The target was a YciI family protein from Actinomycetes, or possibly one domain of it. Its binding site combined a helical face (including Phe21, Ile24, Val32, Phe94 and His98), a strand from Val38 to Gly42, and neighbouring strands and loops bearing Leu7, Pro16, Trp102 and Trp105.

Target sequence: MRYLILLKSDGDFGMPPTELFTAIGELGAEAVAAGVFVETGGLAPLDGSTLVTLAGGEITVSSEFEQSPAETVAAYTIYDVESVEEVVAWTERFFEVHRKHWPVWSGKAEIRQIFNGM

Starting nanobody: QVQLVESGGGLVQAGGSLRLSCAASGNIFGLKSMGWYRQTPGSQRELVATIRAIGGKFAGNTNYVDSVKGRFTISGDNAKNTVYLQMSSLKPEDTAVYYCNLKKAMPYMPEPMDYWGQGTQVTVSS

Predicted complex (target, then binder):
Amino acid sequence: MRYLILLKSDGDFGMPPTELFTAIGELGAEAVAAGVFVETGGLAPLDGSTLVTLAGGEITVSSEFEQSPAETVAAYTIYDVESVEEVVAWTERFFEVHRKHWPVWSGKAEIRQIFNGM
Amino acid sequence: QVQLVESGGGLVQAGGSLRLSCAASGNIFGLKSMGWYRQTPGSQRELVATIRAIGGKFAGNTNYVDSVKGRFTISGDNAKNTVYLQMSSLKPEDTAVYYCNLKKAMPYMPEPMDYWGQGTQVTVSS
């Protein structure tokens, strides 16, 4: 089963410390070895991004967003696991490395199943 | 830390063939693609070919610069984390240093990180 993990910061914490990137890489290597890793990436800020809207039959294109920073997705990961409990466990470990290496950071991970093929 | 080791370069006559290899070792978490670039003295590196990776496995999604389409083929070996560039119908203008490239994505970083090999010389004589 595939899960999309949407990472949202509670505010602007600047750039992550180097130690955090190293720890994420090490945890990621474990996910690869376990055969559960599919994909990850960072996302551009909303500033400079594009919004396309369909409303009332009208399609509009804008670079203006009203979304709060706390609801903005900063990164994503896709895992292929046998249960939601597995992806929760990987996500808890991901936040443990944040707690250790970037303790001022706070945020949330939205975990959603991808129904493509199950 | 990712390390890239190229091999298979050398001297070949026009119309000949070579096969380049690039073995990746180390932490491949976030692997997005591998590929080949080439460079002649005084120029910037030019993309030659790329192959995409999904879940650390080469997916067969390939891209080529127009000047090598139909002559060069990129492929991957998932068991060895190795990519190959099969070069056929070689021309003198294919003479360059060929560099292996690996791109990794990381959470919080909108731009992939690039890793490069040391380069391997390909010389095509007329």

Residues are numbered sequentially along each chain, not by an antibody scheme. All structures and outcomes here were model predictions, untested by experiment. Each step made one or two swaps in the baseline, the best binder up to that point.

## Step 1: Positions 29 and 110

Swapping phenylalanine 29 to glutamate and proline 110 to phenylalanine was flagged as probably far looser than the baseline. In CDR1, Phe29 had rested on the target's Gly28, Val32, Phe37 and Thr40, while Pro110 in CDR3 only grazed target residues 42 to 44. The variant had no reliable pose. A charge would plausibly suit that largely nonpolar patch poorly, but either swap could have been responsible.

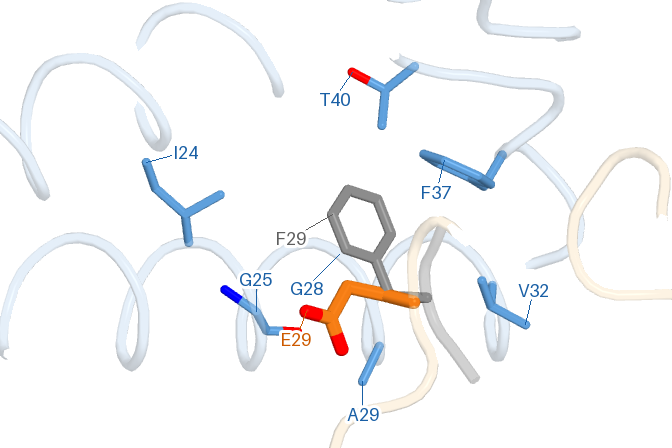
Phenylalanine 29 to glutamate near target Val32, Phe37 and Thr40, with the old side chain gray, the new one orange and target residues blue. Throughout, dashed lines are the polar contacts of just the one model drawn; a bond that most other predictions lack is treated as absent in the text.

## Step 2: Position 30

The glycine 30 to aspartate variant's affinity was estimated to be far below the baseline's. Gly30 in CDR1 had brushed the target's Phe37 and Thr40, and the variant could not be placed with confidence. A side chain may have been awkward to fit so close to the target.

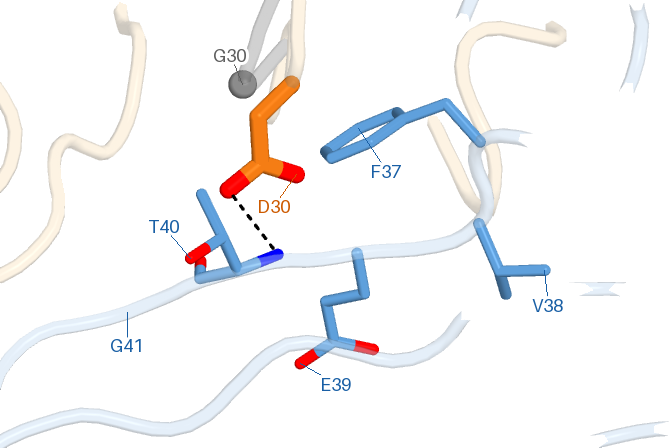
Glycine 30 to aspartate beside target residues Phe37 to Gly41.

## Step 3: Positions 54 and 106

After isoleucine 54 to arginine and methionine 106 to phenylalanine, predicted binding remained comparable, and the baseline stayed. In CDR2, Ile54 had skimmed the target's Val38; Arg54 formed a salt bridge with target Glu39 but approached the like charge of target Arg2. In CDR3, Phe106 kept methionine's contact with target Ile24 and backbone hydrogen bond to Gly42. It also reached target Phe21, which the binder's Tyr108 lost. Gains and costs may have cancelled.

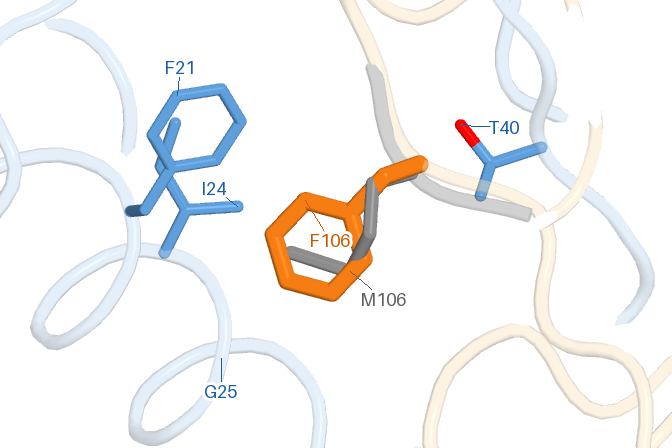
Methionine 106 to phenylalanine near target Phe21 and Ile24.

## Step 4: Position 30

The binder bearing glycine 30 to histidine was predicted to stick far worse than the baseline. Glycine's light touch on the target's Phe37 and Thr40 gave way to no dependable pose. Histidine and aspartate differ chemically, so limited room or a need for glycine's flexibility seemed likelier than charge alone.

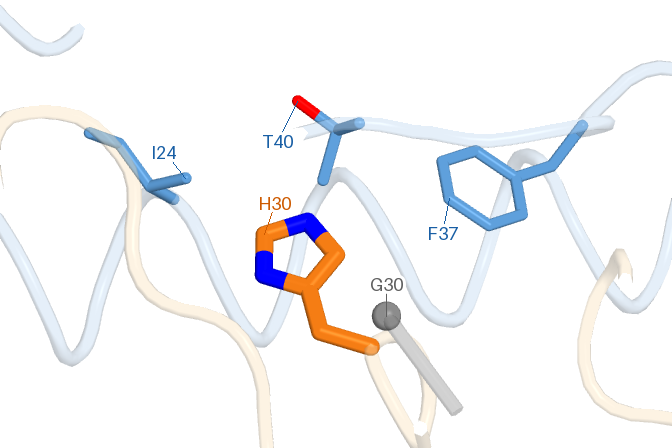
Glycine 30 to histidine near target Ile24, Phe37 and Thr40.

## Step 5: Positions 105 and 110

The computed outcome for alanine 105 to tyrosine with proline 110 to threonine was a wash, leaving the baseline in place. Despite its size, Tyr105 in CDR3 only grazed the target's Thr40 and Gly41, as alanine had. Thr110 settled against target Leu43, and the binder's Tyr108 reached target Ala74. However, the binder's Met106 lost its backbone hydrogen bond to target Gly42, perhaps offsetting the extra packing.

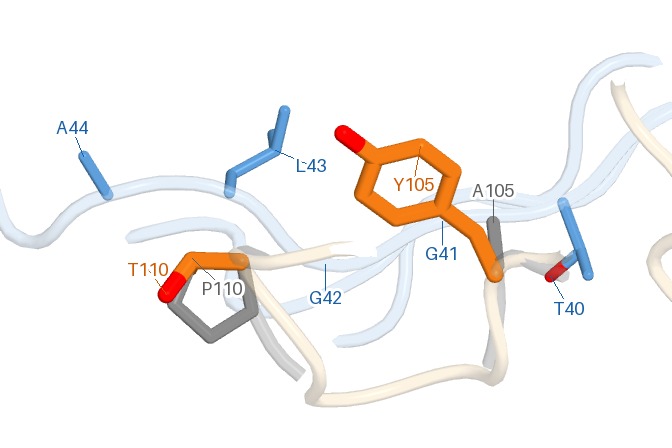
Alanine 105 to tyrosine and proline 110 to threonine along target residues Thr40 to Ala44.

## Step 6: Positions 55 and 107

With glycine 55 to leucine and proline 107 to glycine, the binder was expected to bind far less readily. Gly55 in CDR2 had shared a backbone hydrogen bond with the target's Val38, and Pro107 in CDR3 had lain against target Ile24 and Phe94. No trustworthy pose emerged. Leucine may have disturbed the backbone pairing, or glycine may have removed packing and loosened CDR3.

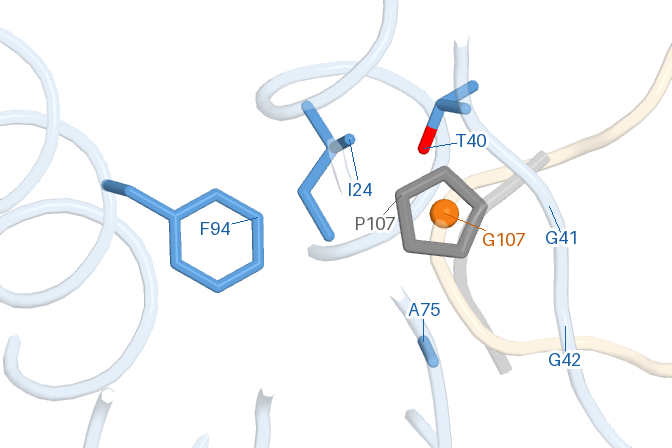
Proline 107 to glycine near target Ile24, Thr40 and Phe94.

## Step 7: Position 108

Tyrosine 108 to tryptophan was flagged as probably tighter, and it became the baseline. Like tyrosine, Trp108 contacted the target's Leu7, Pro16 and Phe21 and hydrogen-bonded to His98. It traded packing on target His98 and Trp102 for Ala74, Ala75 and Trp105. The binder's Lys32 also gained a hydrogen bond to the backbone of target Thr40. The larger ring probably filled this hydrophobic pocket better while still offering a hydrogen-bond donor.

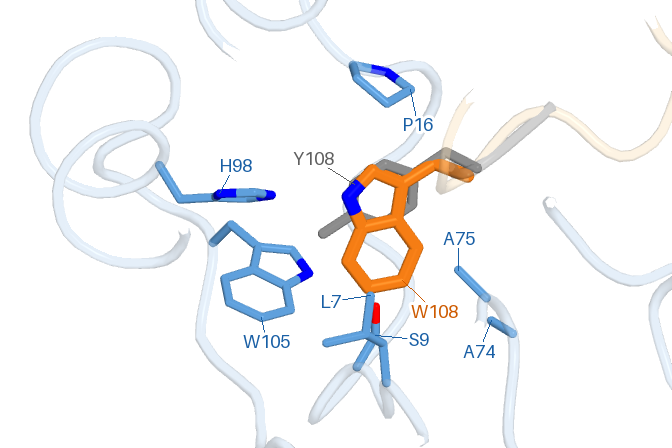
Tyrosine 108 to tryptophan among target Leu7, Pro16, Ala74, Ala75, His98 and Trp105.

## Step 8: Positions 29 and 108

Affinity with phenylalanine 29 to asparagine and tryptophan 108 to serine was estimated to be far lower than the baseline's. No convincing pose remained. Small polar side chains presumably could not replace the rings against the target's Val32 and Phe37 and in its Leu7 pocket, though the two effects could not be separated.

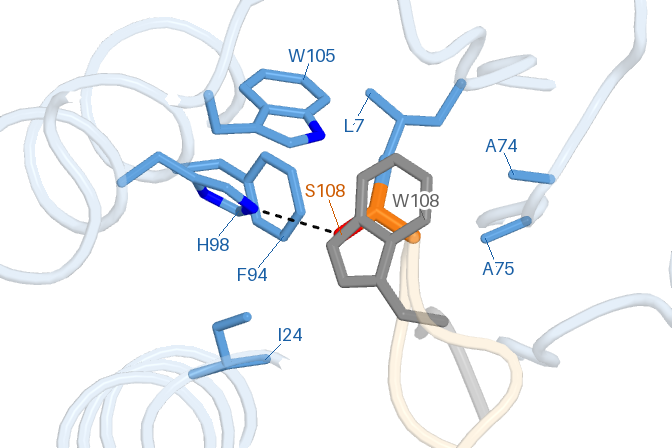
Tryptophan 108 to serine near target Leu7, Ala75, His98 and Trp105.

## Step 9: Positions 55 and 107

Modelled binding deteriorated sharply after glycine 55 to isoleucine and proline 107 to tyrosine. The baseline had paired Gly55 with the backbone of target Val38 and set Pro107 against target Ile24, Thr40 and Phe94; the variant's placement was uncertain. With step 6, this suggested that position 55 disliked bulk, that position 107 needed proline's compact ring, or both.

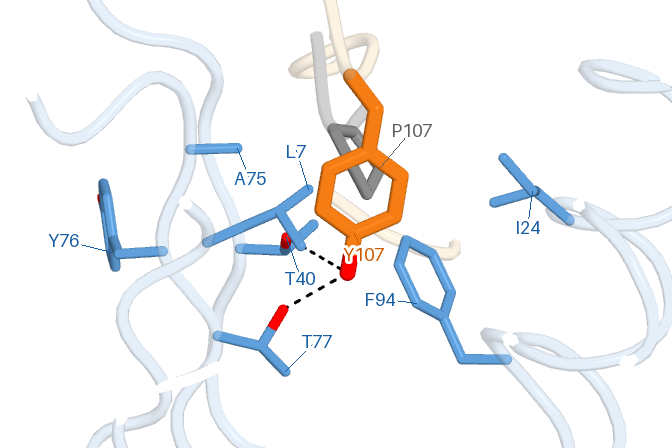
Proline 107 to tyrosine near target Ile24, Thr40, Tyr76 and Phe94.

## Step 10: Position 29

The binder bearing phenylalanine 29 to leucine was predicted to stick far worse than the baseline, and it had no credible pose. Leucine is also hydrophobic, so that property alone seemed insufficient. The target's surface at Gly28, Val32, Phe37 and Thr40 probably favored a broad, flat ring, consistent with the glutamate and asparagine variants.

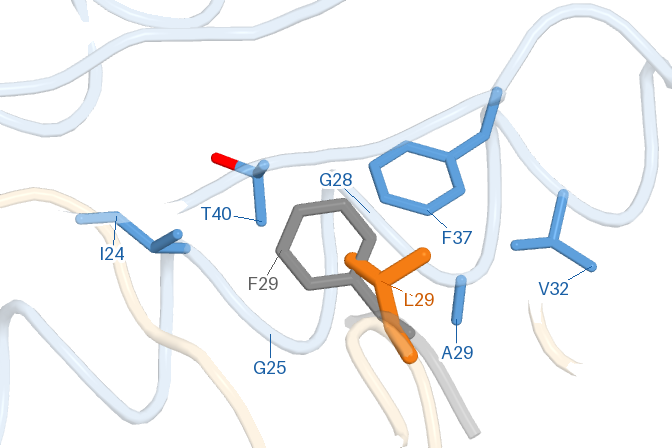
Phenylalanine 29 to leucine against target Gly28, Val32, Phe37 and Thr40.

## Step 11: Position 109

Methionine 109 to valine was computed to be a wash and was not kept. Val109 in CDR3 preserved both the packing on target Phe21 and the backbone hydrogen bond to target Gly42, although the binder's Trp108 lost touch with Phe21. A shorter hydrophobic side chain apparently sufficed.

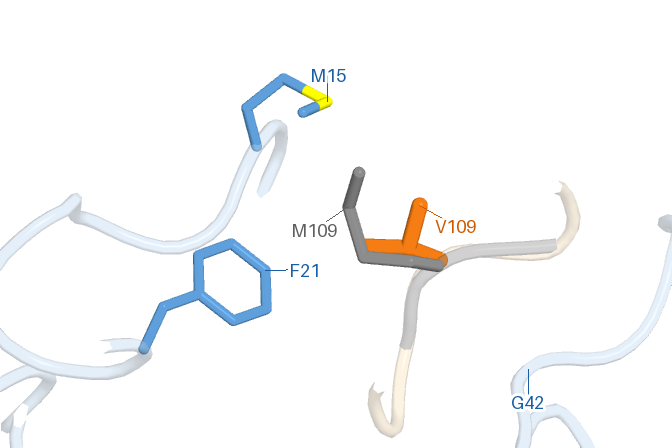
Methionine 109 to valine near target Met15, Phe21 and Gly42.

## Step 12: Position 56

With glycine 56 to asparagine, the binder was expected to bind more readily, and this became the baseline. Gly56 in CDR2 had made no lasting contact, whereas Asn56 leaned on the target's Val32. The binder's Phe29 left Val32 and, along with its Asn27, packed against target Gly25. The gain may have come from covering more of this helix.

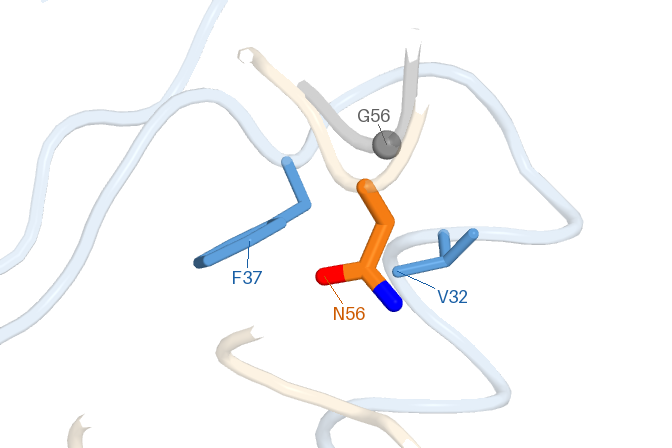
Glycine 56 to asparagine near target Val32 and Phe37.

## Step 13: Positions 30 and 54

Glycine 30 to aspartate with isoleucine 54 to leucine was flagged as probably looser than the baseline. This time aspartate found a pose, contacting the target's Phe37 and Thr40 and hydrogen-bonding to the Thr40 backbone, while Leu54 met target Glu39. But the binder's Asn27 lost its hydrogen bond to the backbone of target Gly25, and its Trp108 left target Pro16. Making room at position 30 may have shifted the binder, though Leu54 could have contributed.

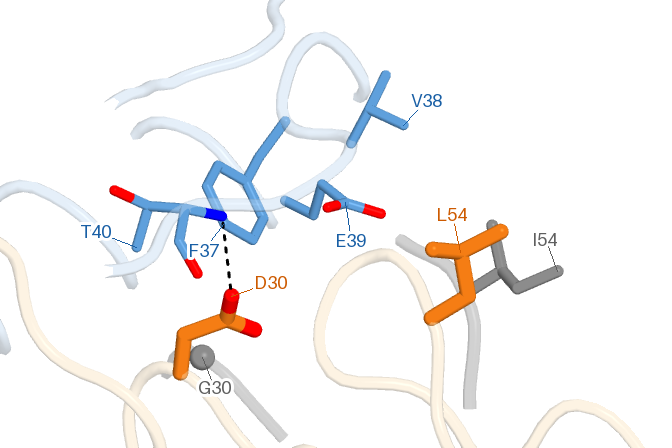
Glycine 30 to aspartate and isoleucine 54 to leucine along target residues Phe37 to Thr40.

## Step 14: Positions 27 and 109

Affinity with asparagine 27 to aspartate and methionine 109 to valine was estimated to be higher than the baseline's, and both swaps were kept. Asp27 in CDR1 gave up asparagine's packing and hydrogen bond at target Gly25, only skimming it and Phe21. Val109 held target Phe21 but lost the backbone bond to Gly42. Meanwhile, the binder's Phe29 regained target Val32 and its Pro110 packed on target Ala44. These contacts did not clearly explain the gain. Valine alone had been neutral on an earlier baseline, so neither swap could take sole credit.

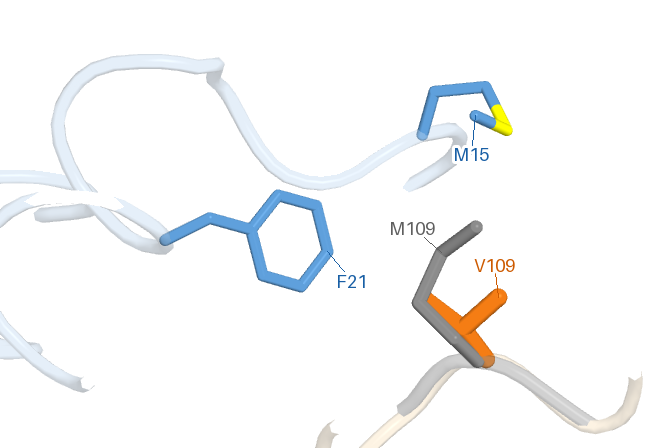
Methionine 109 to valine near target Met15 and Phe21.

## Step 15: Position 32

Predicted binding remained comparable after lysine 32 to histidine, and the baseline stayed. Lys32 in CDR1 had made a salt bridge with the target's Glu39 and a hydrogen bond to its Thr40 backbone; His32 made no persistent contact. Those polar interactions perhaps added little because water competed for them.

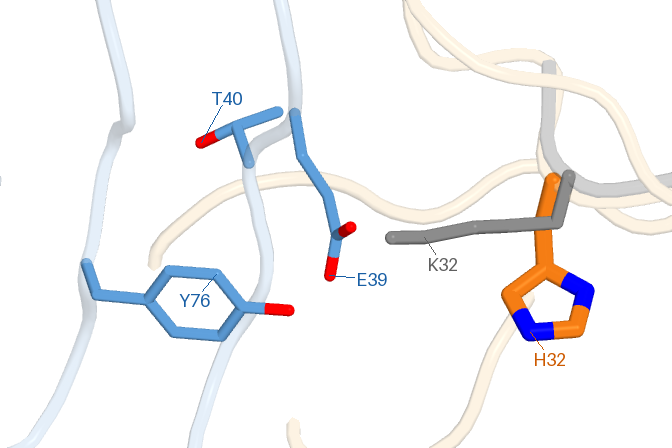
Lysine 32 to histidine near target Glu39, Thr40 and Tyr76.

## Step 16: Position 106

The binder bearing methionine 106 to glutamate was predicted to stick worse than the baseline and was dropped. Met106 had covered the target's Phe21 and Ile24 and bonded to the Gly42 backbone; Glu106 merely brushed Phe21. The binder's Ala105 gained target Thr40, but its Trp108 and Pro110 lost target Ala75 and Ala44, respectively. A carboxylate probably suited this nonpolar face poorly, whereas phenylalanine had been tolerated in step 3.

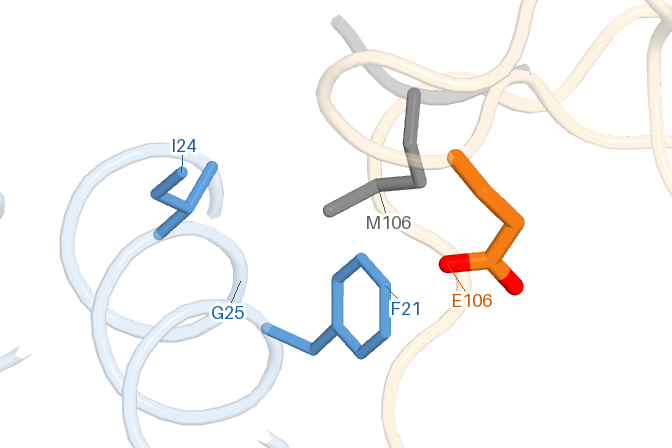
Methionine 106 to glutamate near target Phe21, Ile24 and Gly25.

## The resulting design

The best design came from step 14 and carried asparagine 27 to aspartate, glycine 56 to asparagine, tyrosine 108 to tryptophan and methionine 109 to valine. It was predicted to bind far better than the starting nanobody, with a confidently modelled interface.

Final sequence: QVQLVESGGGLVQAGGSLRLSCAASGDIFGLKSMGWYRQTPGSQRELVATIRAIGNKFAGNTNYVDSVKGRFTISGDNAKNTVYLQMSSLKPEDTAVYYCNLKKAMPWVPEPMDYWGQGTQVTVSS

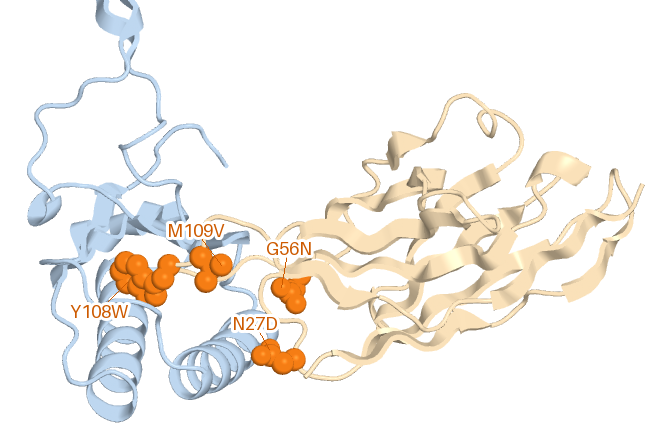
The whole final complex, with the target pale blue, the binder pale orange and side chains that differ from the start as orange spheres.

## What this target wants

The predictions favored an interface built on two aromatic binder residues: Phe29 across the target's helix near Gly28 and Val32, and Trp108 in the pocket of Leu7, Ala74, Ala75 and Trp105, hydrogen-bonded to His98. They also favored hydrophobic side chains at binder positions 106 and 109 against target Phe21, and asparagine over glycine at 56, beside target Val32.

Binder Gly55, paired with the backbone of target Val38, and Pro107, against target Ile24 and Phe94, looked worth keeping, although they were only changed together. The Lys32 salt bridge appeared dispensable. The predictions argued against replacing Phe29, even with leucine, adding a side chain at position 30, or placing a negative charge at 106.